# An antibody against a charged helix of MT0529

A helix that displays acids, a base and small hydrophobic side chains close together poses a chemical problem: a binder has to cover the nonpolar surface without stripping water from charges it cannot pair. Such a helix, with a neighboring strand, formed the site on MT0529, an uncharacterized protein of Mycobacterium tuberculosis. All structures and binding outcomes here were computed, and none came from an experiment.

Target sequence: MSRPQVELLTRAGCAICVRVAEQLAELSSELGFDMMTIDVDVAASTGNPGLRAEFGDRLPVVLLDGREHSYWEVDEHRLRADIARSTFGSPPDKRLP

Starting antibody Fv: VH: QVQLQESGPGLVKPSETLSLTCTVSGFSVNNGIWHWVRQAPGKGLEWLGVIVGGPVTLYNTPFTSRLTISVDTSKNQFSLKLSSVTAADTAVYYCARSYKGAFDHWGQGTLVTVSS VL: EIVLTQSPDFQSVTPKEKVTITCRASQSVDDYLHWYQQKPDQSPKLLIKHTSELASGIPSRFSGSGSGTDFTLTINSLEAEDAATYYCQQYKDDRLTFGQGTKLEIK

Modelled complex:
């Protein structure tokens, strides 16, 4: 099975993006997903304006395998469940609060 | 095993830019929370800033106009540039990883001297 | 900015003694307070995280306690290898800070 892909859509000057990014980074090492962070203004200026057009009004946005999973925050309980189902069908329920 | 190693010039002239690189092994730079911390000779630890996932950064207030932290995913590295240096920027520079707010891995540190 | 003030700045200690170092925060950091040991010419090493949780590989003679604004690092029976500088650190809000350090030296 391929590793789940989690993207964080951001913009410069986003005060809550640091905390959301840190939470996702910590979960990625625990849950085993690939993480990438995308500045939607940079993406638009380099030939991909679609991310800003679709998501720019509610940043930060978390995508799981290209689909919106949450915005403004990480939906941690649902992300854990969705990652567990896509990887091995077993939730990582022995861990942290 | 996660390992971090700083590299870069040990001597920088006043008014120029200090440039350092941290090479990360055993862990993807995209999945971590990466910091620069410095320590002037005989002094305490001073946090400079953090980078998460490339474009997401936060810099300590005194450094917001001079500091740039960036990631190079292809080399699994993150970097520091500190512009307009003075003798006050002479320090040992550490790269470090945090997890749940604590620094659990540190580089060995590299001394940078600012001298004319 | 949350200021962390350690006490004492310096202490000369005898092996086998119990040593106590304090860290006082200018405002509550809840339990987001961590401790590091730094020996001469070495990188800092994580000792205690989240006030009282021993980091991996740290001897049980080290312990931490406190909450809110007042925190304590205790070395129950000092060993010669514990001569080092100790730092507290908080990351409750966006701006991470360190205490000024406490140097322990063997008599």

Residues are numbered sequentially along each chain, not by an antibody scheme. In the starting model, heavy-chain CDR-H1 lay along the target helix from Glu22 to Ser29, CDR-H2 spanned helix and strand, and CDR-H3 met target Glu26. Light-chain CDR-L3 reached target Arg19 and Glu22. Each design was made from the best one so far, called the template.

## CDR-H3 and the helix glutamates

Given heavy-chain K100H, the antibody was predicted to bind slightly more readily. Lys100 had hydrogen-bonded to target Glu26 through its backbone. Histidine kept that bond and added packing and a side-chain hydrogen bond to the same glutamate, perhaps outweighing losses such as the bond from light-chain Tyr91 to target Glu22. This design became the template.

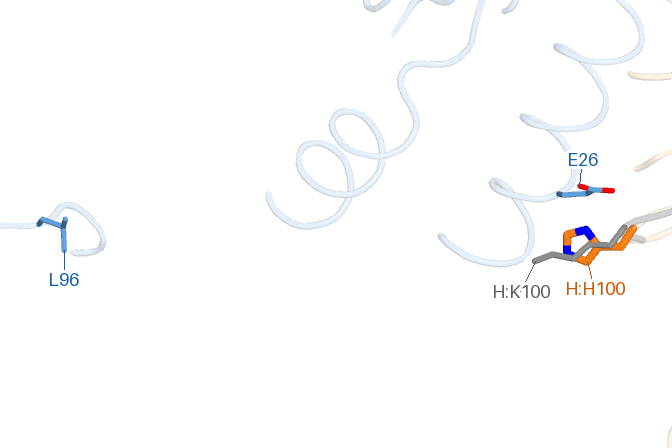
Heavy-chain K100H beside target Glu26 and Leu96, with the old side chain gray, the new one orange and target residues blue. Only one of the repeated predictions is pictured each time, with dashes for its possible hydrogen bonds; the discussion ignores those that don't recur across predictions.

Heavy-chain G53Q and H100S were made together, and predicted binding was impaired. Gln53 lay against target Met35 and Thr37 and bonded to the Met35 backbone, while heavy-chain Asn31 lost its bonds to the backbone there. Ser100 kept only the backbone bond to target Glu26. Either substitution could have been responsible, and neither was kept.

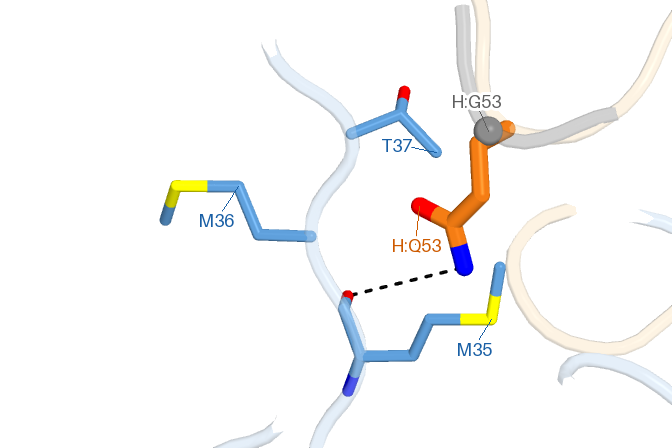
Heavy-chain G53Q beside target Met35, Met36 and Thr37.

With heavy-chain G101R, predicted affinity rose slightly. Glycine had only grazed target Glu26, whereas arginine formed a salt bridge with target Glu22. The gain may have been small because arginine also approached the positive target Arg19, and heavy-chain His100 lost its side-chain contacts with Glu26. G101R joined K100H in the template.

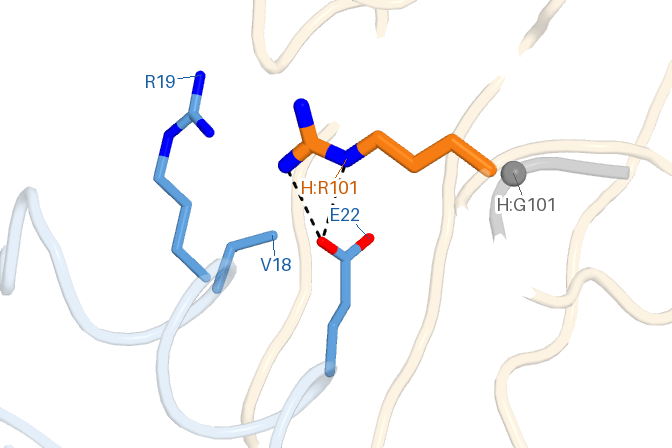
Heavy-chain G101R beside target Val18, Arg19 and Glu22.

The heavy-chain H100N design looked like a wash in the predictions. Asparagine made the same backbone hydrogen bond to target Glu26, which was all that histidine supplied in this template. Such a bond depends little on the side chain, which probably explained the tie. His100 stayed.

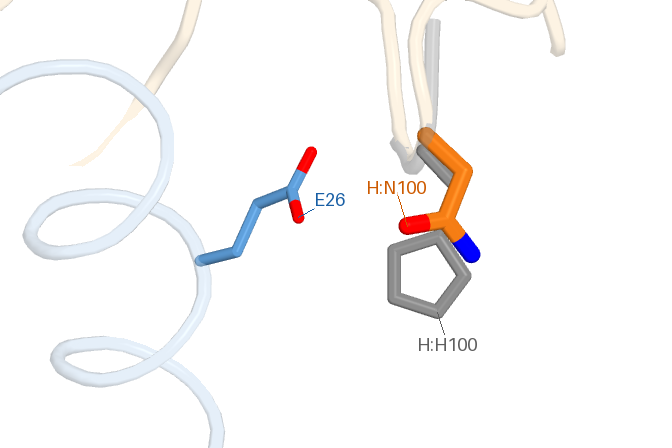
Heavy-chain H100N beside target Glu26.

The model indicated that heavy-chain N30Q with Y99K weakened the interface. Position 30 lost a marginal contact with target Met35, and Lys99 scarcely reached target Glu26, against which tyrosine had rested. A positive charge near an acid thus did not guarantee a salt bridge. The two effects could not be separated, and both substitutions were dropped.

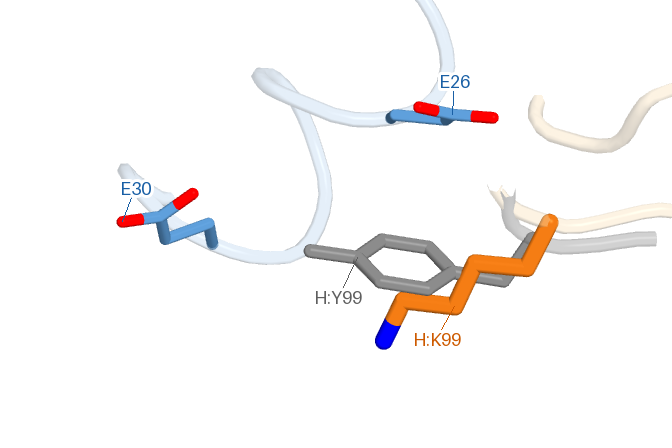
Heavy-chain Y99K beside target Glu26 and Glu30.

## CDR-L3 and the start of the helix

Carrying light-chain D94Q, the antibody was predicted to bind less readily. Aspartate had lain against target Arg19 and formed a salt bridge with it, while neutral glutamine only brushed target Ala15, Val18 and Arg19. The lost charge pair was the likely cost, and new contacts from heavy-chain His100 to target Asp93 and Arg95 did not make up for it. Asp94 stayed.

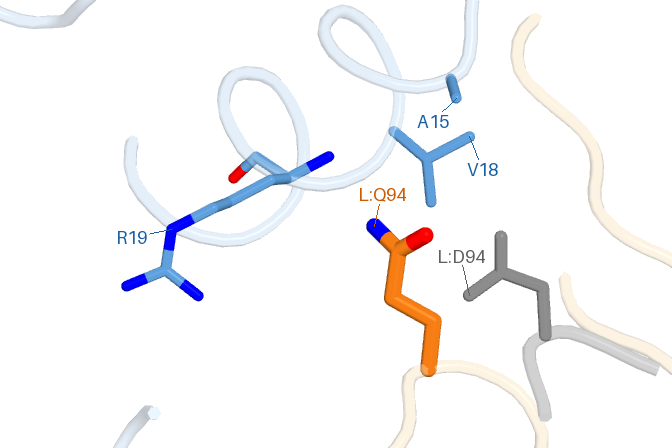
Light-chain D94Q beside target Ala15, Val18 and Arg19.

## The heavy-chain loops along the helix

Heavy-chain G32L and H100Y were introduced together, and a large impairment of predicted binding followed. Tyr100 kept the backbone bond and packed against target Glu26, Arg95 and Leu96. Leu32 found no stable partner, where glycine had skimmed target Ala25, and the antibody shifted on the target. The extra tyrosine contacts therefore came with a poorer overall fit, and the template was unchanged.

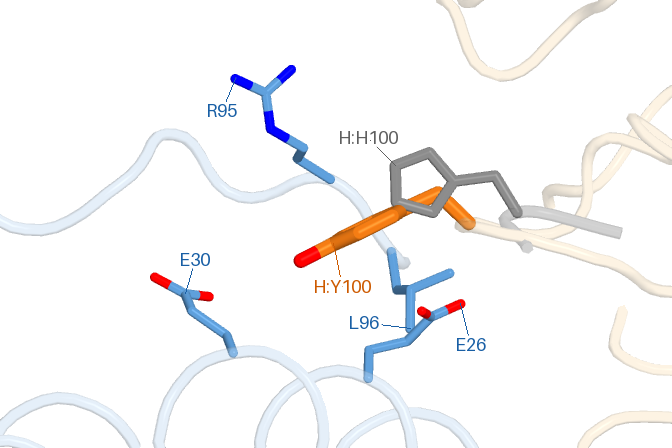
Heavy-chain H100Y beside target Glu26, Glu30, Arg95 and Leu96.

With heavy-chain I33H, predicted affinity fell sharply. Isoleucine had covered target Glu22, Ala25 and Glu26, where the alanine methyl and the glutamate methylenes could offer a nonpolar patch. The histidine design could not be placed reliably, so its contacts were unknown. A polar ring plausibly suited that patch less well, and Ile33 stayed.

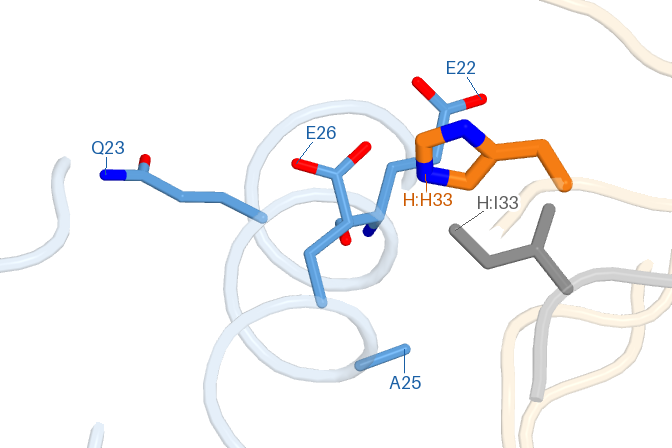
Heavy-chain I33H with target Glu22, Gln23, Ala25 and Glu26.

The heavy-chain Y99S design looked about even with the template in the model. Tyrosine's packing against target Glu26 gave way to a hydrogen bond from serine, and heavy-chain His100 regained packing on that glutamate. The aromatic ring seemed dispensable when other contacts replaced it, but the substitution was not adopted.

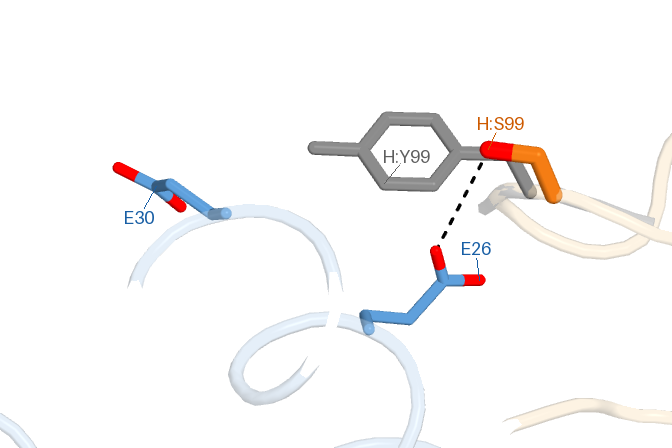
Heavy-chain Y99S beside target Glu26 and Glu30.

According to the model, heavy-chain N31K left the interface about as strong as before. Asparagine's hydrogen bond to the target Met35 backbone disappeared, and lysine only grazed target Ala25 and Ser29. The antibody shifted and found other contacts, including heavy-chain Leu58 against target Ala15, which may have compensated. Asn31 was retained.

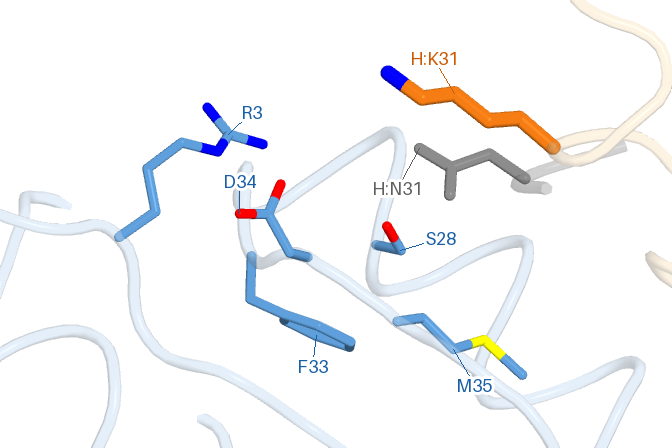
Heavy-chain N31K with target Ser28, Phe33, Asp34 and Met35.

Given heavy-chain V56I, the antibody was predicted to bind as before. Valine had touched target Cys17, Val18 and Ala21, and the longer isoleucine also reached Thr10 and Thr37. Losses elsewhere, including light-chain contacts with target Arg19, may have cancelled the added packing. The template kept valine.

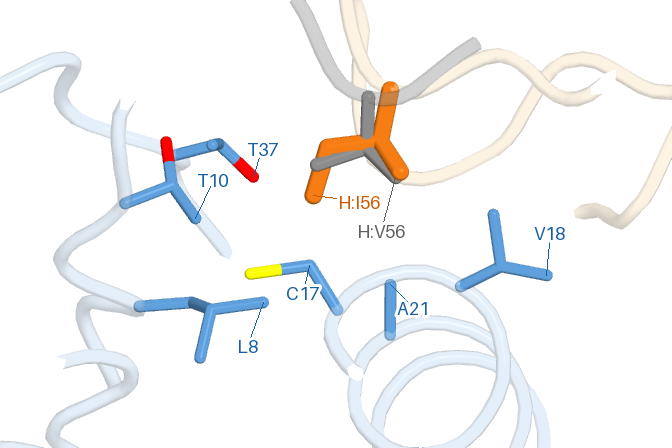
Heavy-chain V56I among target Thr10, Cys17, Val18, Ala21 and Thr37.

The template was changed by heavy-chain G32L and I33N, and predicted binding suffered greatly. Leu32 made a backbone hydrogen bond with target Ala25 and lay against Glu26 and Ser29. Asn33 touched target Glu22 and bonded to Glu26, but no longer covered Ala25. Losing that nonpolar cover, the glycine or both may have outweighed the new bonds. Neither substitution was kept.

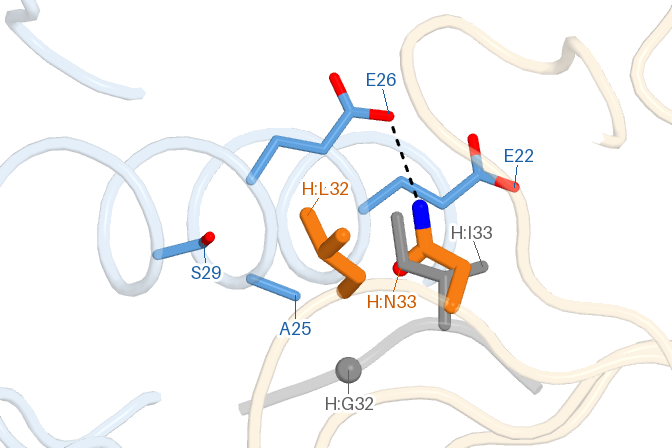
Heavy-chain I33N and G32L beside target Glu22, Ala25, Glu26 and Ser29.

With heavy-chain N31Q and T57L, predicted affinity fell. Gln31 bonded to target Ser28 in place of the Met35 backbone, while position 57 remained at the fringe of target Val18. Since N31K had lost the same backbone bond without penalty, the contacts did not clearly explain the decline. The pair was discarded.

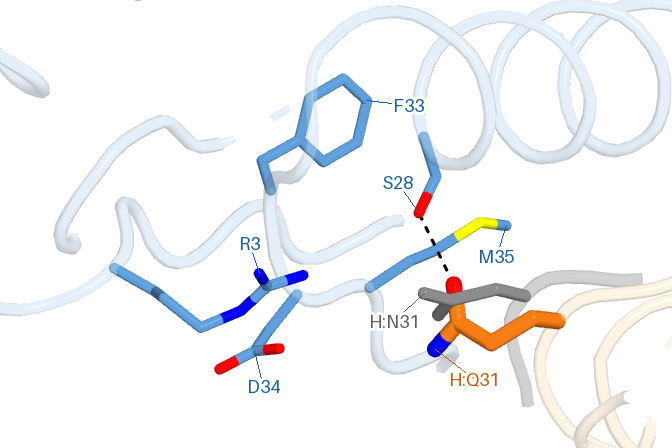
Heavy-chain N31Q with target Ser28, Phe33, Asp34 and Met35.

The heavy-chain G32M design looked like a large step backward in the predictions. Methionine barely reached target Ser29, the antibody shifted, and heavy-chain Ile33 came off target Ala25. This design isolated position 32, as the leucine designs had not. Glycine's small size or unusual backbone freedom probably let the loop seat against the helix, and it remained in the template.

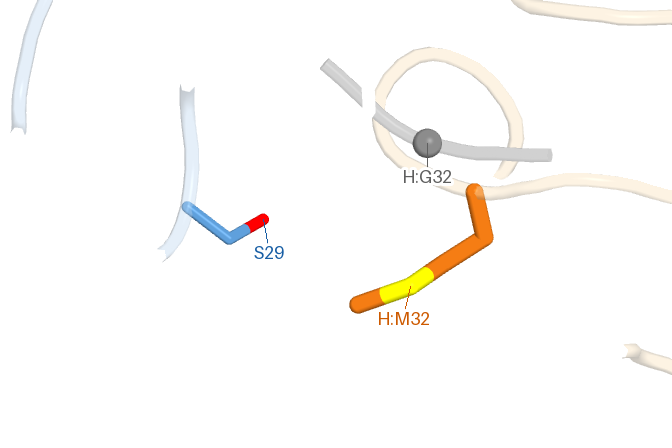
Heavy-chain G32M beside target Ser29.

## CDR-H2 and its neighbors, between strand and helix

The model indicated that heavy-chain G54E with L58Q strengthened the interface. Gly54 had lacked a steady partner, whereas Glu54 bonded to target Thr37 through its own backbone. Neighboring heavy-chain Pro55 left Thr37 and settled against target Thr10, Arg11 and Ala12. Gln58 largely gave up leucine's packing on target Val18.

A reseated loop was a plausible explanation, since the new glutamate formed no salt bridge. Neither substitution had been tested alone, so neither could take the credit. Both entered the template.

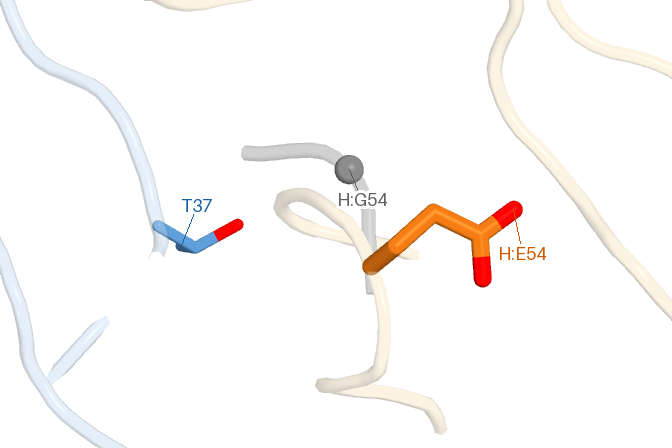
Heavy-chain G54E beside target Thr37.

Carrying heavy-chain I33P and light-chain D94L, the antibody was predicted to bind less readily. Proline kept contact with target Glu22 but lost Ala25 and Glu26. Leucine traded the salt bridge to target Arg19 for packing on Val18. Both positions had been sensitive to single substitutions, so either could have contributed, and the template stood.

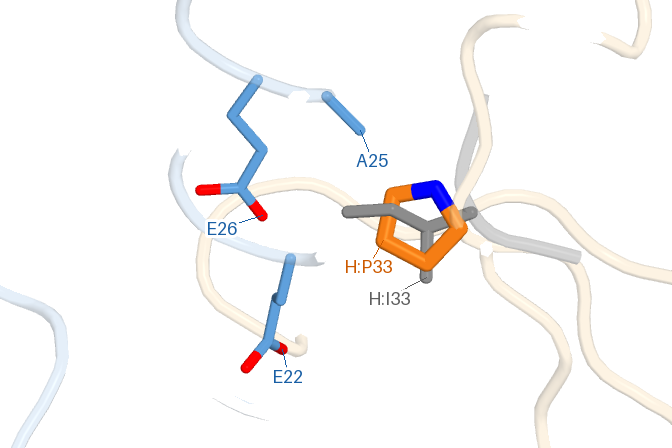
Heavy-chain I33P beside target Glu22, Ala25 and Glu26.

Heavy-chain F27L and I33E were made together, and the predicted result was severe impairment. Phe27 had only skimmed target Ser29, whereas Ile33 had sat between target Glu22 and Glu26. A third carboxylate there would be expected to repel them. With no reliable placement and two substitutions at once, that remained an inference. Neither was carried forward.

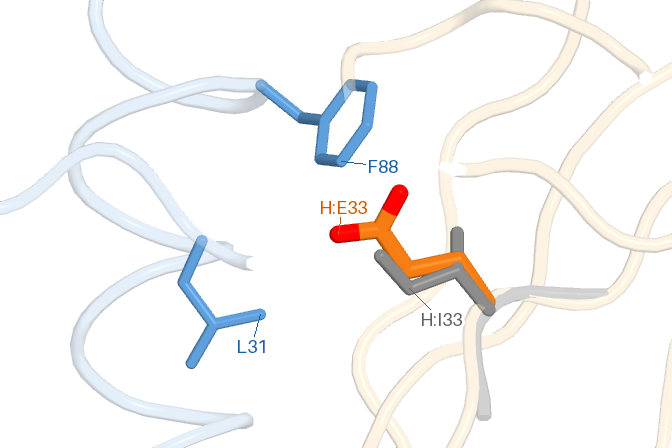
Heavy-chain I33E, with the old binder laid onto the new pose and target Leu31 and Phe88 drawn.

With heavy-chain V52I, predicted affinity stayed about where it was. Both side chains rested on target Ala21 and Glu22. The site apparently had room for another carbon but offered it no new partner, and valine was retained.

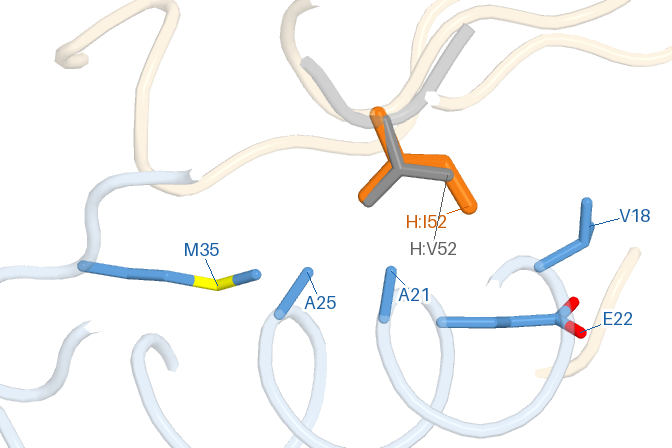
Heavy-chain V52I among target Val18, Ala21, Glu22, Ala25 and Met35.

The design with heavy-chain N30V and V50L looked like a step backward in the model. Position 30 still only grazed target Met35, and Leu50 added a faint contact with target Glu22 to the one with Val18. Heavy-chain Asn31 lost its bonds to the target Phe33 and Met35 backbones, hinting at an indirect effect on loop shape, though the cause was unresolved. Both substitutions were dropped.

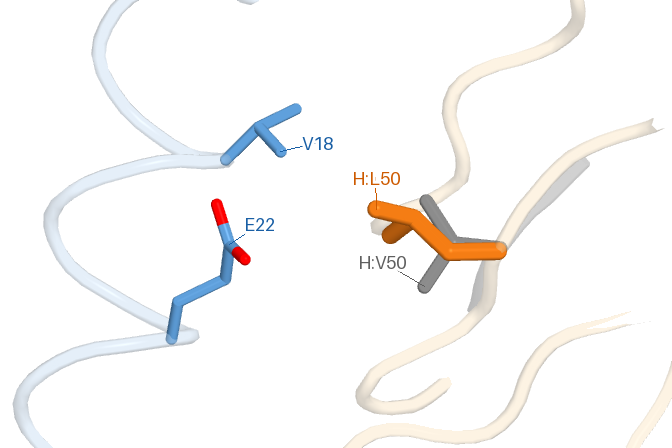
Heavy-chain V50L beside target Val18 and Glu22.

## The whole interface

The best design carried heavy-chain G54E, L58Q, K100H and G101R, with the light chain unchanged. It was predicted to bind far better than the starting antibody, and its interface was modelled with confidence.

Final sequences: VH: QVQLQESGPGLVKPSETLSLTCTVSGFSVNNGIWHWVRQAPGKGLEWLGVIVGEPVTQYNTPFTSRLTISVDTSKNQFSLKLSSVTAADTAVYYCARSYHRAFDHWGQGTLVTVSS VL: EIVLTQSPDFQSVTPKEKVTITCRASQSVDDYLHWYQQKPDQSPKLLIKHTSELASGIPSRFSGSGSGTDFTLTINSLEAEDAATYYCQQYKDDRLTFGQGTKLEIK

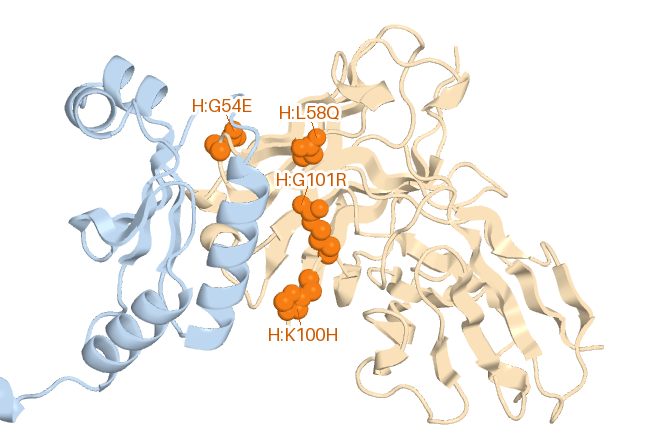
The final complex, with the target pale blue, the binder pale orange and the side chains that differ from the start as orange spheres.

At the center of the site, the predictions favored heavy-chain Gly32 followed by the branched, nonpolar Ile33, covering target Ala25 and the flanking glutamates. Around it they favored paired charges: light-chain Asp94 for target Arg19 and, by a slight margin, heavy-chain Arg101 for target Glu22. Target Glu26 took a backbone hydrogen bond from heavy-chain position 100, where histidine and asparagine served about equally, as did tyrosine and serine at position 99.

Toward the strand, either valine or isoleucine suited heavy-chain positions 52 and 56. Heavy-chain Glu54 and Gln58 were favored as a pair, with Pro55 lying against target Thr10, Arg11, Ala12 and Asp39.

The predictions argued against a bulky side chain at heavy-chain position 32, a polar or acidic one at 33, and removing the negative charge at light-chain position 94. Contacts gained elsewhere did not make up for any of those changes.